# Side-chain changes at a nanobody interface with a bacterial transcriptional regulator

The starting design is a 123-residue nanobody (VHH) that sets all three CDR loops against a largely helical, acidic surface of a bacterial transcriptional regulator. All structures and effects on binding described here are computed, and none has been tested experimentally.

Target sequence, possibly a single domain: MLSIDETQKLWQPLATKLVIPRDEASYQYLVDWLDRLIDEVGEDEAHPLASLMDILGVLIEQYESDRVPELQD

Starting design: EVQLVESGGGVVQPGRSLRLSCAASGFAFRYYALHWVRQAPGKGLEWIGNITQLGNTYYNPSLKSLVTISRDDSTNTLYLQMNSLRAEDTAIYYCARRNTVRSSLRLPELAYWGKGTLVTVSS

A model of the two together, with the target as the first chain:
């Protein structure tokens, strides 16, 4: 398990970007980020960034299910 | 090139079940929500439902009890299971995808479409 110091060092460069979206702007940032990663990585599931793409997908879907009523039924 | 190819349509008797497939290629399938839409003869487009990248499904309330959408990310295939088919379910059935990874439905925003597969429900 990473120490607290190691966790902070690794997290700090991402902390303002990899966020739970709270508004349309932060949501759109994550959408654009995933779209660009798809352009680079494509279908390569062994790519080092594939797990980031999965995390971004989860965050995007969570925002959509909370904010778009037709997805809740 | 993004491709969506529907199959499994045909002539079926009322009350029977049918499973349609949509084979996808040319894009990273597992990151996109995928939609089923149908068009009956002389009618407009009717959204059936979608399945999100996490596998959550959302349906047109008028069709919810009759259809099930599923996906298989290992084979890049989208499925539509239809039960208790009626003459009014006669339509061309399409699979479709948005331009982006957003999953919310607006029919004009479905950018990529298959050519469709015809289902005819006839006694």
């Amino acid at each position: 398990m990473l120490s607290i110091d190691e966790t902070q060092k690794l997290w700090q460069p991402l902390a303002t970007k990899l966020v739970i979206p709270r508004d349309e702007a932060s949501y759109q940032y994550l959408v654009d980020w995933l779209d660009r990663l798809i352009d680079e990585v494509g279908e390569d599931e062994a790519h080092p960034l594939a797990s980031l793409m999965d995390i971004l997908g989860v965050l995007i879907e969570q925002y959509e299910s909370d904010r778009v009523p037709e997805l809740q039924d | 090139e993004v491709q969506l190819v529907e199959s499994g349509g045909g002539v079926v008797q009322p009350g029977r079940s049918l499973r349609l497939s949509c084979a996808a290629s040319g894009f990273a399938f597992r990151y996109y929500a995928l939609h089923w839409v149908r068009q009956a003869p002389g009618k407009g487009l009717e959204w059936i439902g979608n399945i999100t990248q996490l596998g959550n499904t959302y349906y047109n309330p008028s069709l919810k009890s009759l259809v099930t959408i599923s996906r298989d990310d290992s084979t890049n295939t989208l499925y539509l299971q239809m039960n208790s088919l009626r003459a009014e379910d006669t339509a061309i059935y399409y699979c479709a995808r948005r331009n982006t990874v957003r999953s919310s439905l607006r029919l004009p925003e479905l950018a990529y479409w298959g050519k469709g597969t015809l289902v005819t429900v006839s006694s």

Residues are numbered sequentially along each chain, not by an antibody scheme. In CDR1, R30 forms salt bridges with target E45 and D54, while Y31 and Y32 rest against target I38. In CDR2, T52, N56 and the L54 backbone hydrogen-bond to target E61. In CDR3, V101 lies against target V31 and L34, R102 pairs with target E24, and S103 hydrogen-bonds to target E64.

Each candidate is built from and compared with the template, meaning the best design so far.

## CDR1 aromatics and the neighboring loops

For Y32F/R102F, the short version is that binding is predicted to be weaker. In the template, Y32 contacts target I38, and R102 supplements its salt bridge with hydrogen bonds to target Y27 and Q28. Phenylalanine cannot make those polar bonds, which may explain the decline, but the candidate has no reliable modeled pose and neither change is isolated.

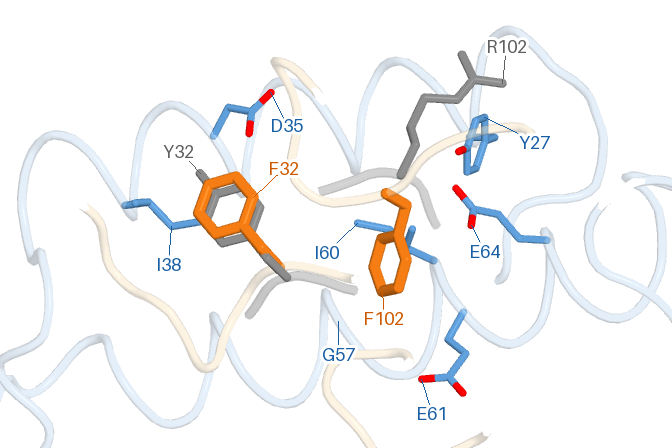
Y32F/R102F is shown with target residues including Y27, I38 and E61, with old side chains in gray, new ones in orange and the target's in blue. These views use one predicted model apiece and draw its polar contacts as dashes; the discussion ignores those that don't recur across predictions.

One would expect L107I to bind about as tightly as the template. Neither leucine nor its isomer keeps a lasting contact with the target from this CDR3 position, which fits the neutral result. The change is not retained.

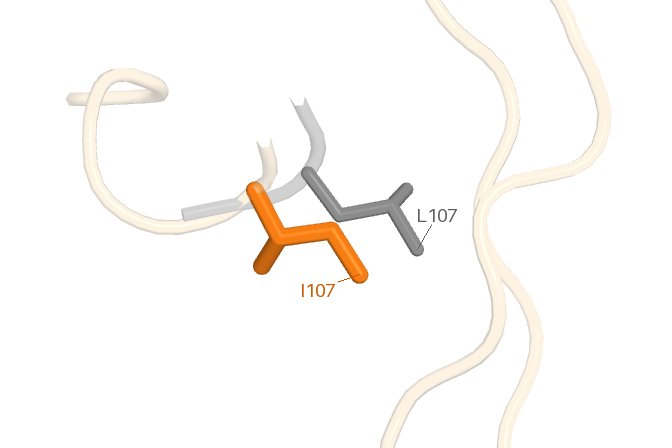
L107I is shown with no target residue near enough to be drawn.

With T100V, predicted binding strength falls sharply. T100 in CDR3 only grazes target V31 and D35, and the valine variant cannot be placed with confidence. Replacing a hydroxyl with a methyl group may be costly beside an aspartate, although such light contact does not explain the size of the loss.

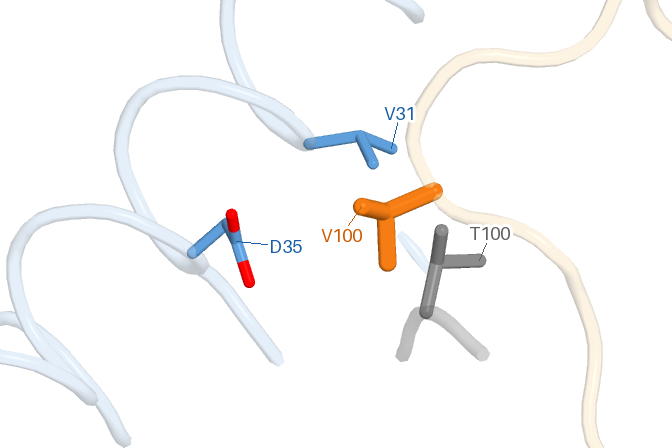
T100V is shown with target V31 and D35.

Q53I/Y58F registers as essentially flat in predicted affinity. In CDR2, isoleucine stays against target G57, losing the glutamine's hydrogen bond to that residue's backbone while its own backbone bonds to target E61. F58 gives up the tyrosine's faint contacts with target S65 and E70, and binder L54 loses touch with target V58. These differences may be minor or may cancel, and the template is kept.

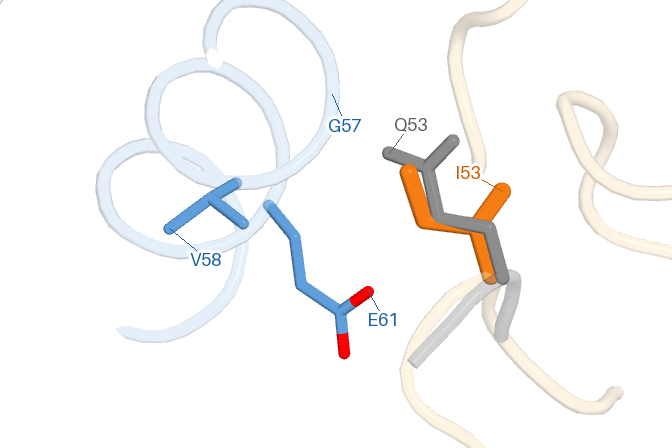
Q53I is shown with target G57, V58 and E61.

In a word, the prediction for F27K/Y32W is worse. In the template's CDR1, F27 only brushes target E43, while Y32 sits on target I38. Tryptophan may fit poorly there, or losing the phenylalanine may unsettle the loop, but without a dependable pose both ideas remain conjecture.

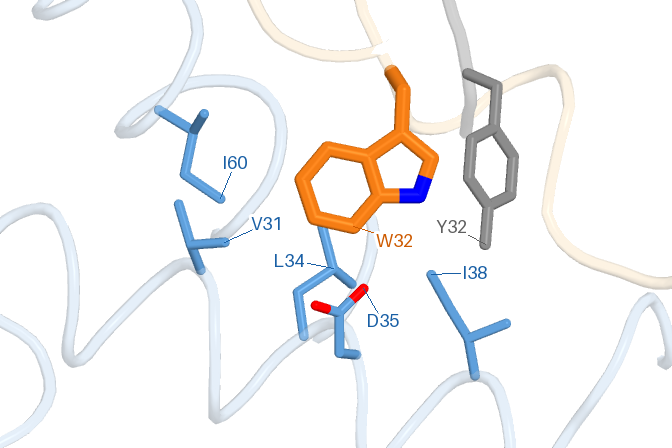
Y32W is shown with target V31, L34, D35, I38 and I60.

In brief, Y31L/R102W is expected to weaken binding. It removes the ring that covers target I38 and M53 along with the charge that pairs with target E24, and the placement of the new side chains is uncertain. Both aromatic replacements of binder R102 accompany a decline, suggesting that its polar bonds matter, though each comes with another change.

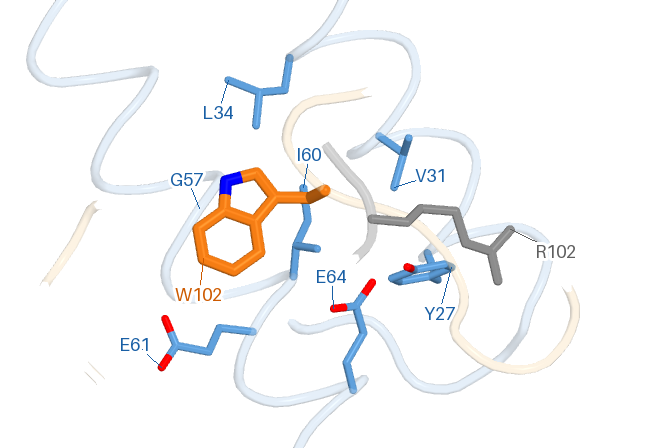
R102W is shown with target residues including Y27, V31 and L34.

## CDR2 and CDR3 around target E61 and E64

N56R/L105P would be expected to bind far more tightly than the template, which is still the starting design. Where N56 offers a hydrogen bond to target E61, arginine forms a salt bridge and also bonds to target S65. In CDR3, proline settles against target E70, which leucine hardly reaches, while binder R30 loses its packing against target E45. A long, positively charged side chain plausibly suits this acidic helix, and proline may stiffen its loop, but their contributions cannot be separated. This candidate becomes the template.

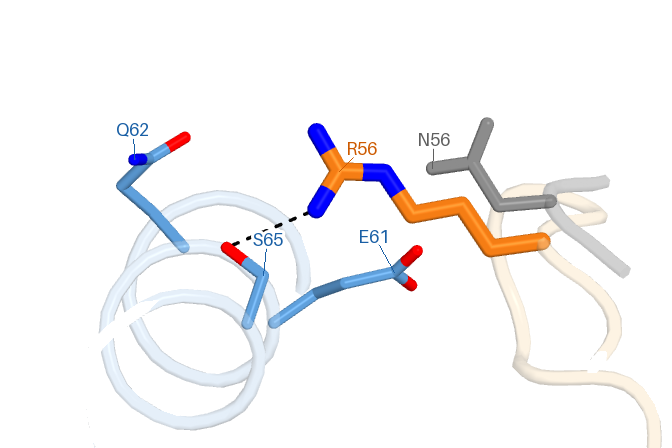
N56R is shown with target E61, Q62 and S65.

For Y31M/R56I/P105N, computed binding strength drops steeply. Methionine preserves the tyrosine's contacts with target I38 and M53 and adds target L34. Isoleucine, however, merely leans on target E61, with no salt bridge or bond to target S65, and asparagine only skims target E70, L71 and Q72. The lost charge pair is a plausible contributor, and a new contact between binder Y58 and target P69 does not rescue the candidate.

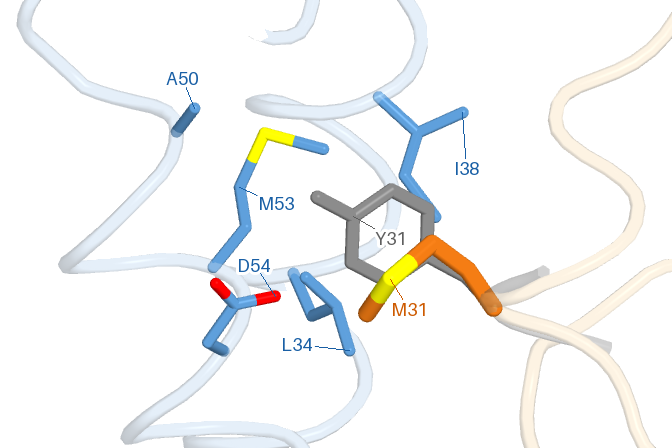
Y31M is shown with target L34, I38, A50, M53 and D54.

S103L is marked down in predicted affinity. Leucine keeps the backbone hydrogen bond to target E64 and lies against target E61, E64 and L71, but it lacks the hydroxyl through which serine also bonds to E64. The hydrogen bonds from binder L54 to target E61 and from binder R56 to target S65 disappear too. In this template, those losses appear to outweigh the added packing and a new backbone bond from binder S104 to target E64.

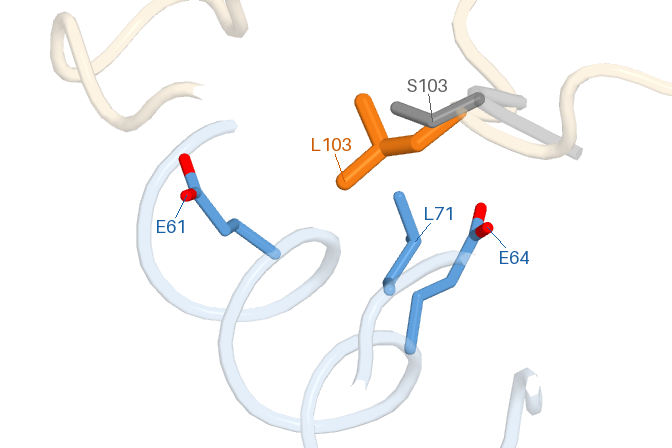
S103L is shown with target E61, E64 and L71.

The modeled binding of R56T/S104L is, in one word, weaker. Threonine still hydrogen-bonds to target E61 but gives up the salt bridge and the bond to target S65. Binder position 104 stays at the margin of the interface, near target V68, with either side chain. The loss of arginine is therefore the likelier cause, although it is not tested alone.

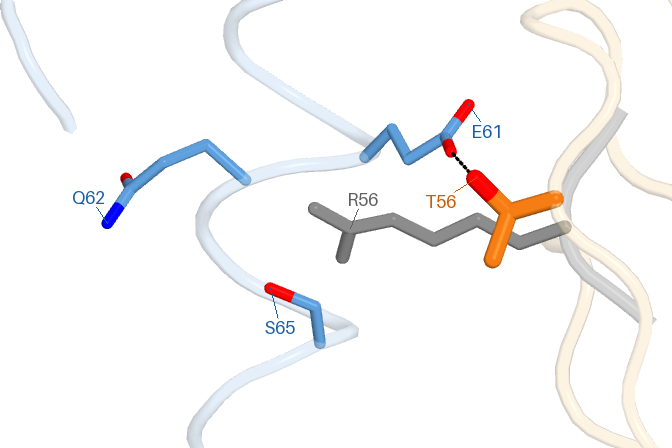
R56T is shown with target E61, Q62 and S65.

The short account of Q53M is better predicted binding. Methionine remains against target G57 despite losing the hydrogen bond to its backbone. Glycine leaves an open patch on a helix, which a flexible, nonpolar side chain may cover well. Branched isoleucine, which brings no gain alongside Y58F, may adapt less readily. Q53M joins N56R/L105P in the template.

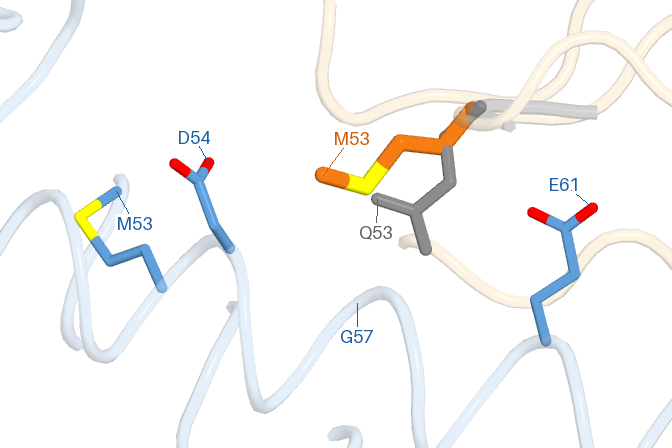
Binder change Q53M is shown with target M53, D54, G57 and E61.

One would expect L54W/S103H to bind much more weakly than this template. Tryptophan keeps the leucine's contacts with target V58 and E61 and extends to target D54, but the backbone bond to E61 is lost. Histidine preserves the serine's hydrogen bonding to target E64. CDR1 meanwhile gains contact with target E43 as binder R30 loses its salt bridge to target E45, suggesting that the added bulk shifts how the nanobody sits.

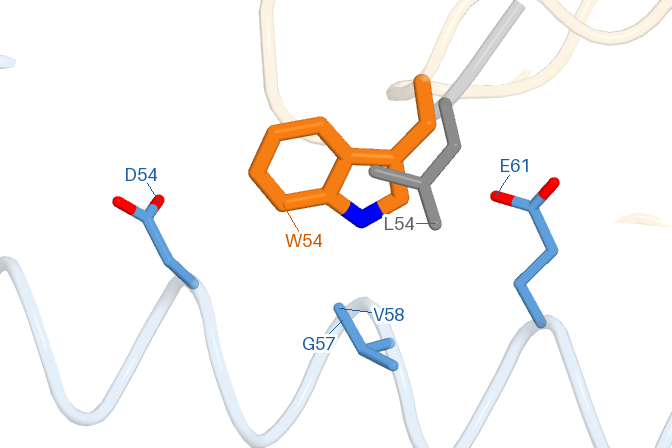
L54W is shown with target D54, G57, V58 and E61.

When S103L is made in the template carrying Q53M, predicted binding strength again declines. Leucine once more trades the side-chain bond to target E64 for packing against target E61, E64 and L71. As before, binder S104 gains a backbone bond to target E64 and binder L54 loses its own to target E61, so Q53M does not appear to alter the balance.

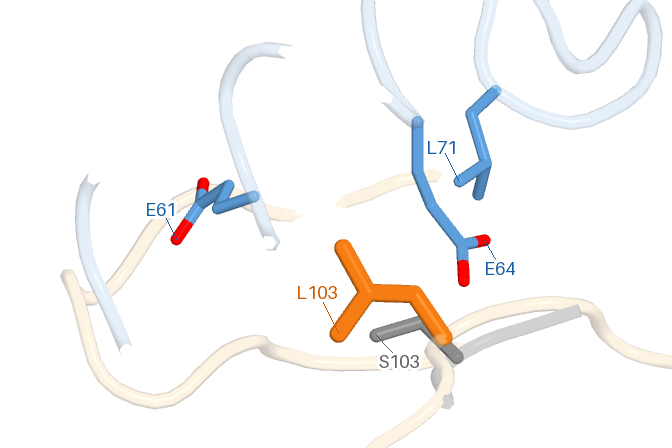
S103L is shown beside target E61, E64 and L71.

S103L/P105L/P108E registers a rise in predicted affinity. L103 touches target E64 and keeps its backbone bond there, while the restored L105 meets target L71 in place of the proline's contact with target E70. Binder position 108 makes no persistent contact as either residue. Elsewhere, binder Y31 reaches target L34, binder T100 hydrogen-bonds to target D35, and the backbone of binder M53 bonds to target E61. Salt bridges from binder R30 and R106 to target E45 and E70, respectively, are lost.

Because S103L alone is unfavorable, removing the prolines may let CDR3 settle differently around the leucine, but no single change can take the credit. All three are carried into the template.

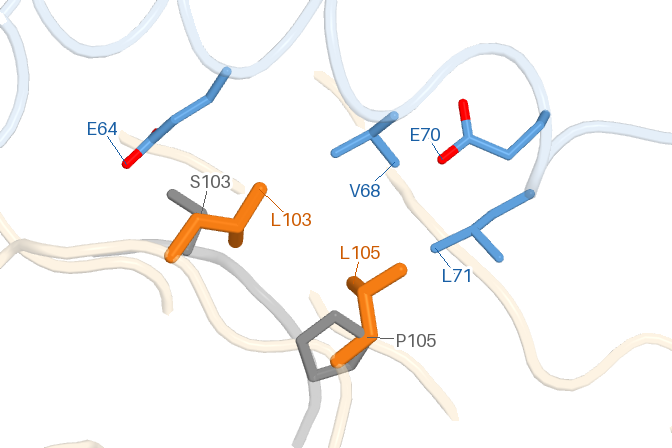
S103L and P105L are shown with target E64, V68, E70 and L71.

## CDR1 beside target E43 and CDR2 beside target V58

Summed up in a word, the prediction for A28E is worse. Alanine only lightly touches target I38, G42 and E43, whereas glutamate presses against them and hydrogen-bonds to the E43 backbone. It also brings its negative charge close to that of E43, and the repulsion probably outweighs the added contact.

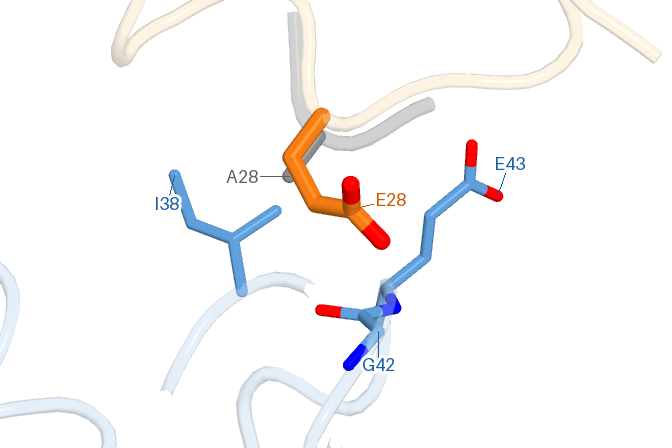
A28E is shown with target I38, G42 and E43.

In short, L54H is predicted to bind far more weakly. Histidine retains the leucine's contacts and adds packing against target G57 and a side-chain hydrogen bond to target E61. Binder R30 also regains its salt bridge to target E45. However, binder Y31, M53 and T100 lose their hydrogen bonds to target D54, E61 and D35, respectively. As may happen with tryptophan, a ring here seems to disturb the wider interface, and leucine is retained.

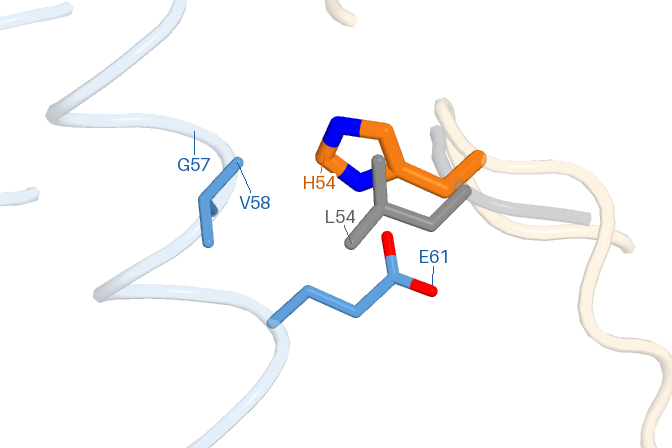
L54H is shown with target G57, V58 and E61.

## The interface as a whole

The best design overall carries Q53M/N56R/S103L/P108E and is predicted to bind far better than the start, with a confidently modeled interface.

Final design: EVQLVESGGGVVQPGRSLRLSCAASGFAFRYYALHWVRQAPGKGLEWIGNITMLGRTYYNPSLKSLVTISRDDSTNTLYLQMNSLRAEDTAIYYCARRNTVRLSLRLEELAYWGKGTLVTVSS

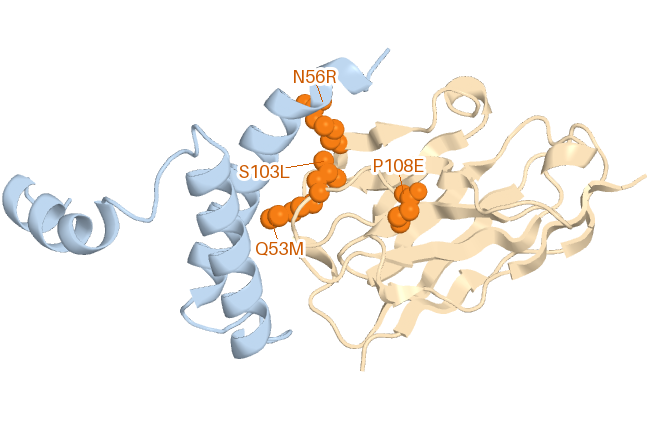
The whole complex is shown with the target in pale blue, the binder in pale orange and the side chains that differ from the start as orange spheres.

The predictions favor a binder that covers the target's nonpolar patches and offers hydrogen bonds or positive charge to the acidic residues around them. In CDR2, this means flexible M53 over target G57, aliphatic L54 against target V58, and hydrogen bonds to target E61 from T52 and the loop backbone. Arginine is favored at binder position 56, although in the final model it rests against target S65 without its earlier salt bridge.

In CDR1, the favored design keeps Y31 and Y32 on target I38 and pairs R30 with target D54. In CDR3, it places the T100 hydroxyl by target D35, nonpolar V101 on target V31 and L34, and R102 by target E24, despite the nearby positive charge of target R67. Leucine at binder position 103 is favored only in combination with L105 and E108, while serine fares better with both prolines present.

The predictions argue against an acidic side chain at binder position 28, a ring at 54 and loss of the hydroxyl at 100. More tentatively, they disfavor replacing the arginines at 56 and 102. Added local contact is no guarantee of tighter predicted binding, particularly when it brings like charges together or costs hydrogen bonds elsewhere.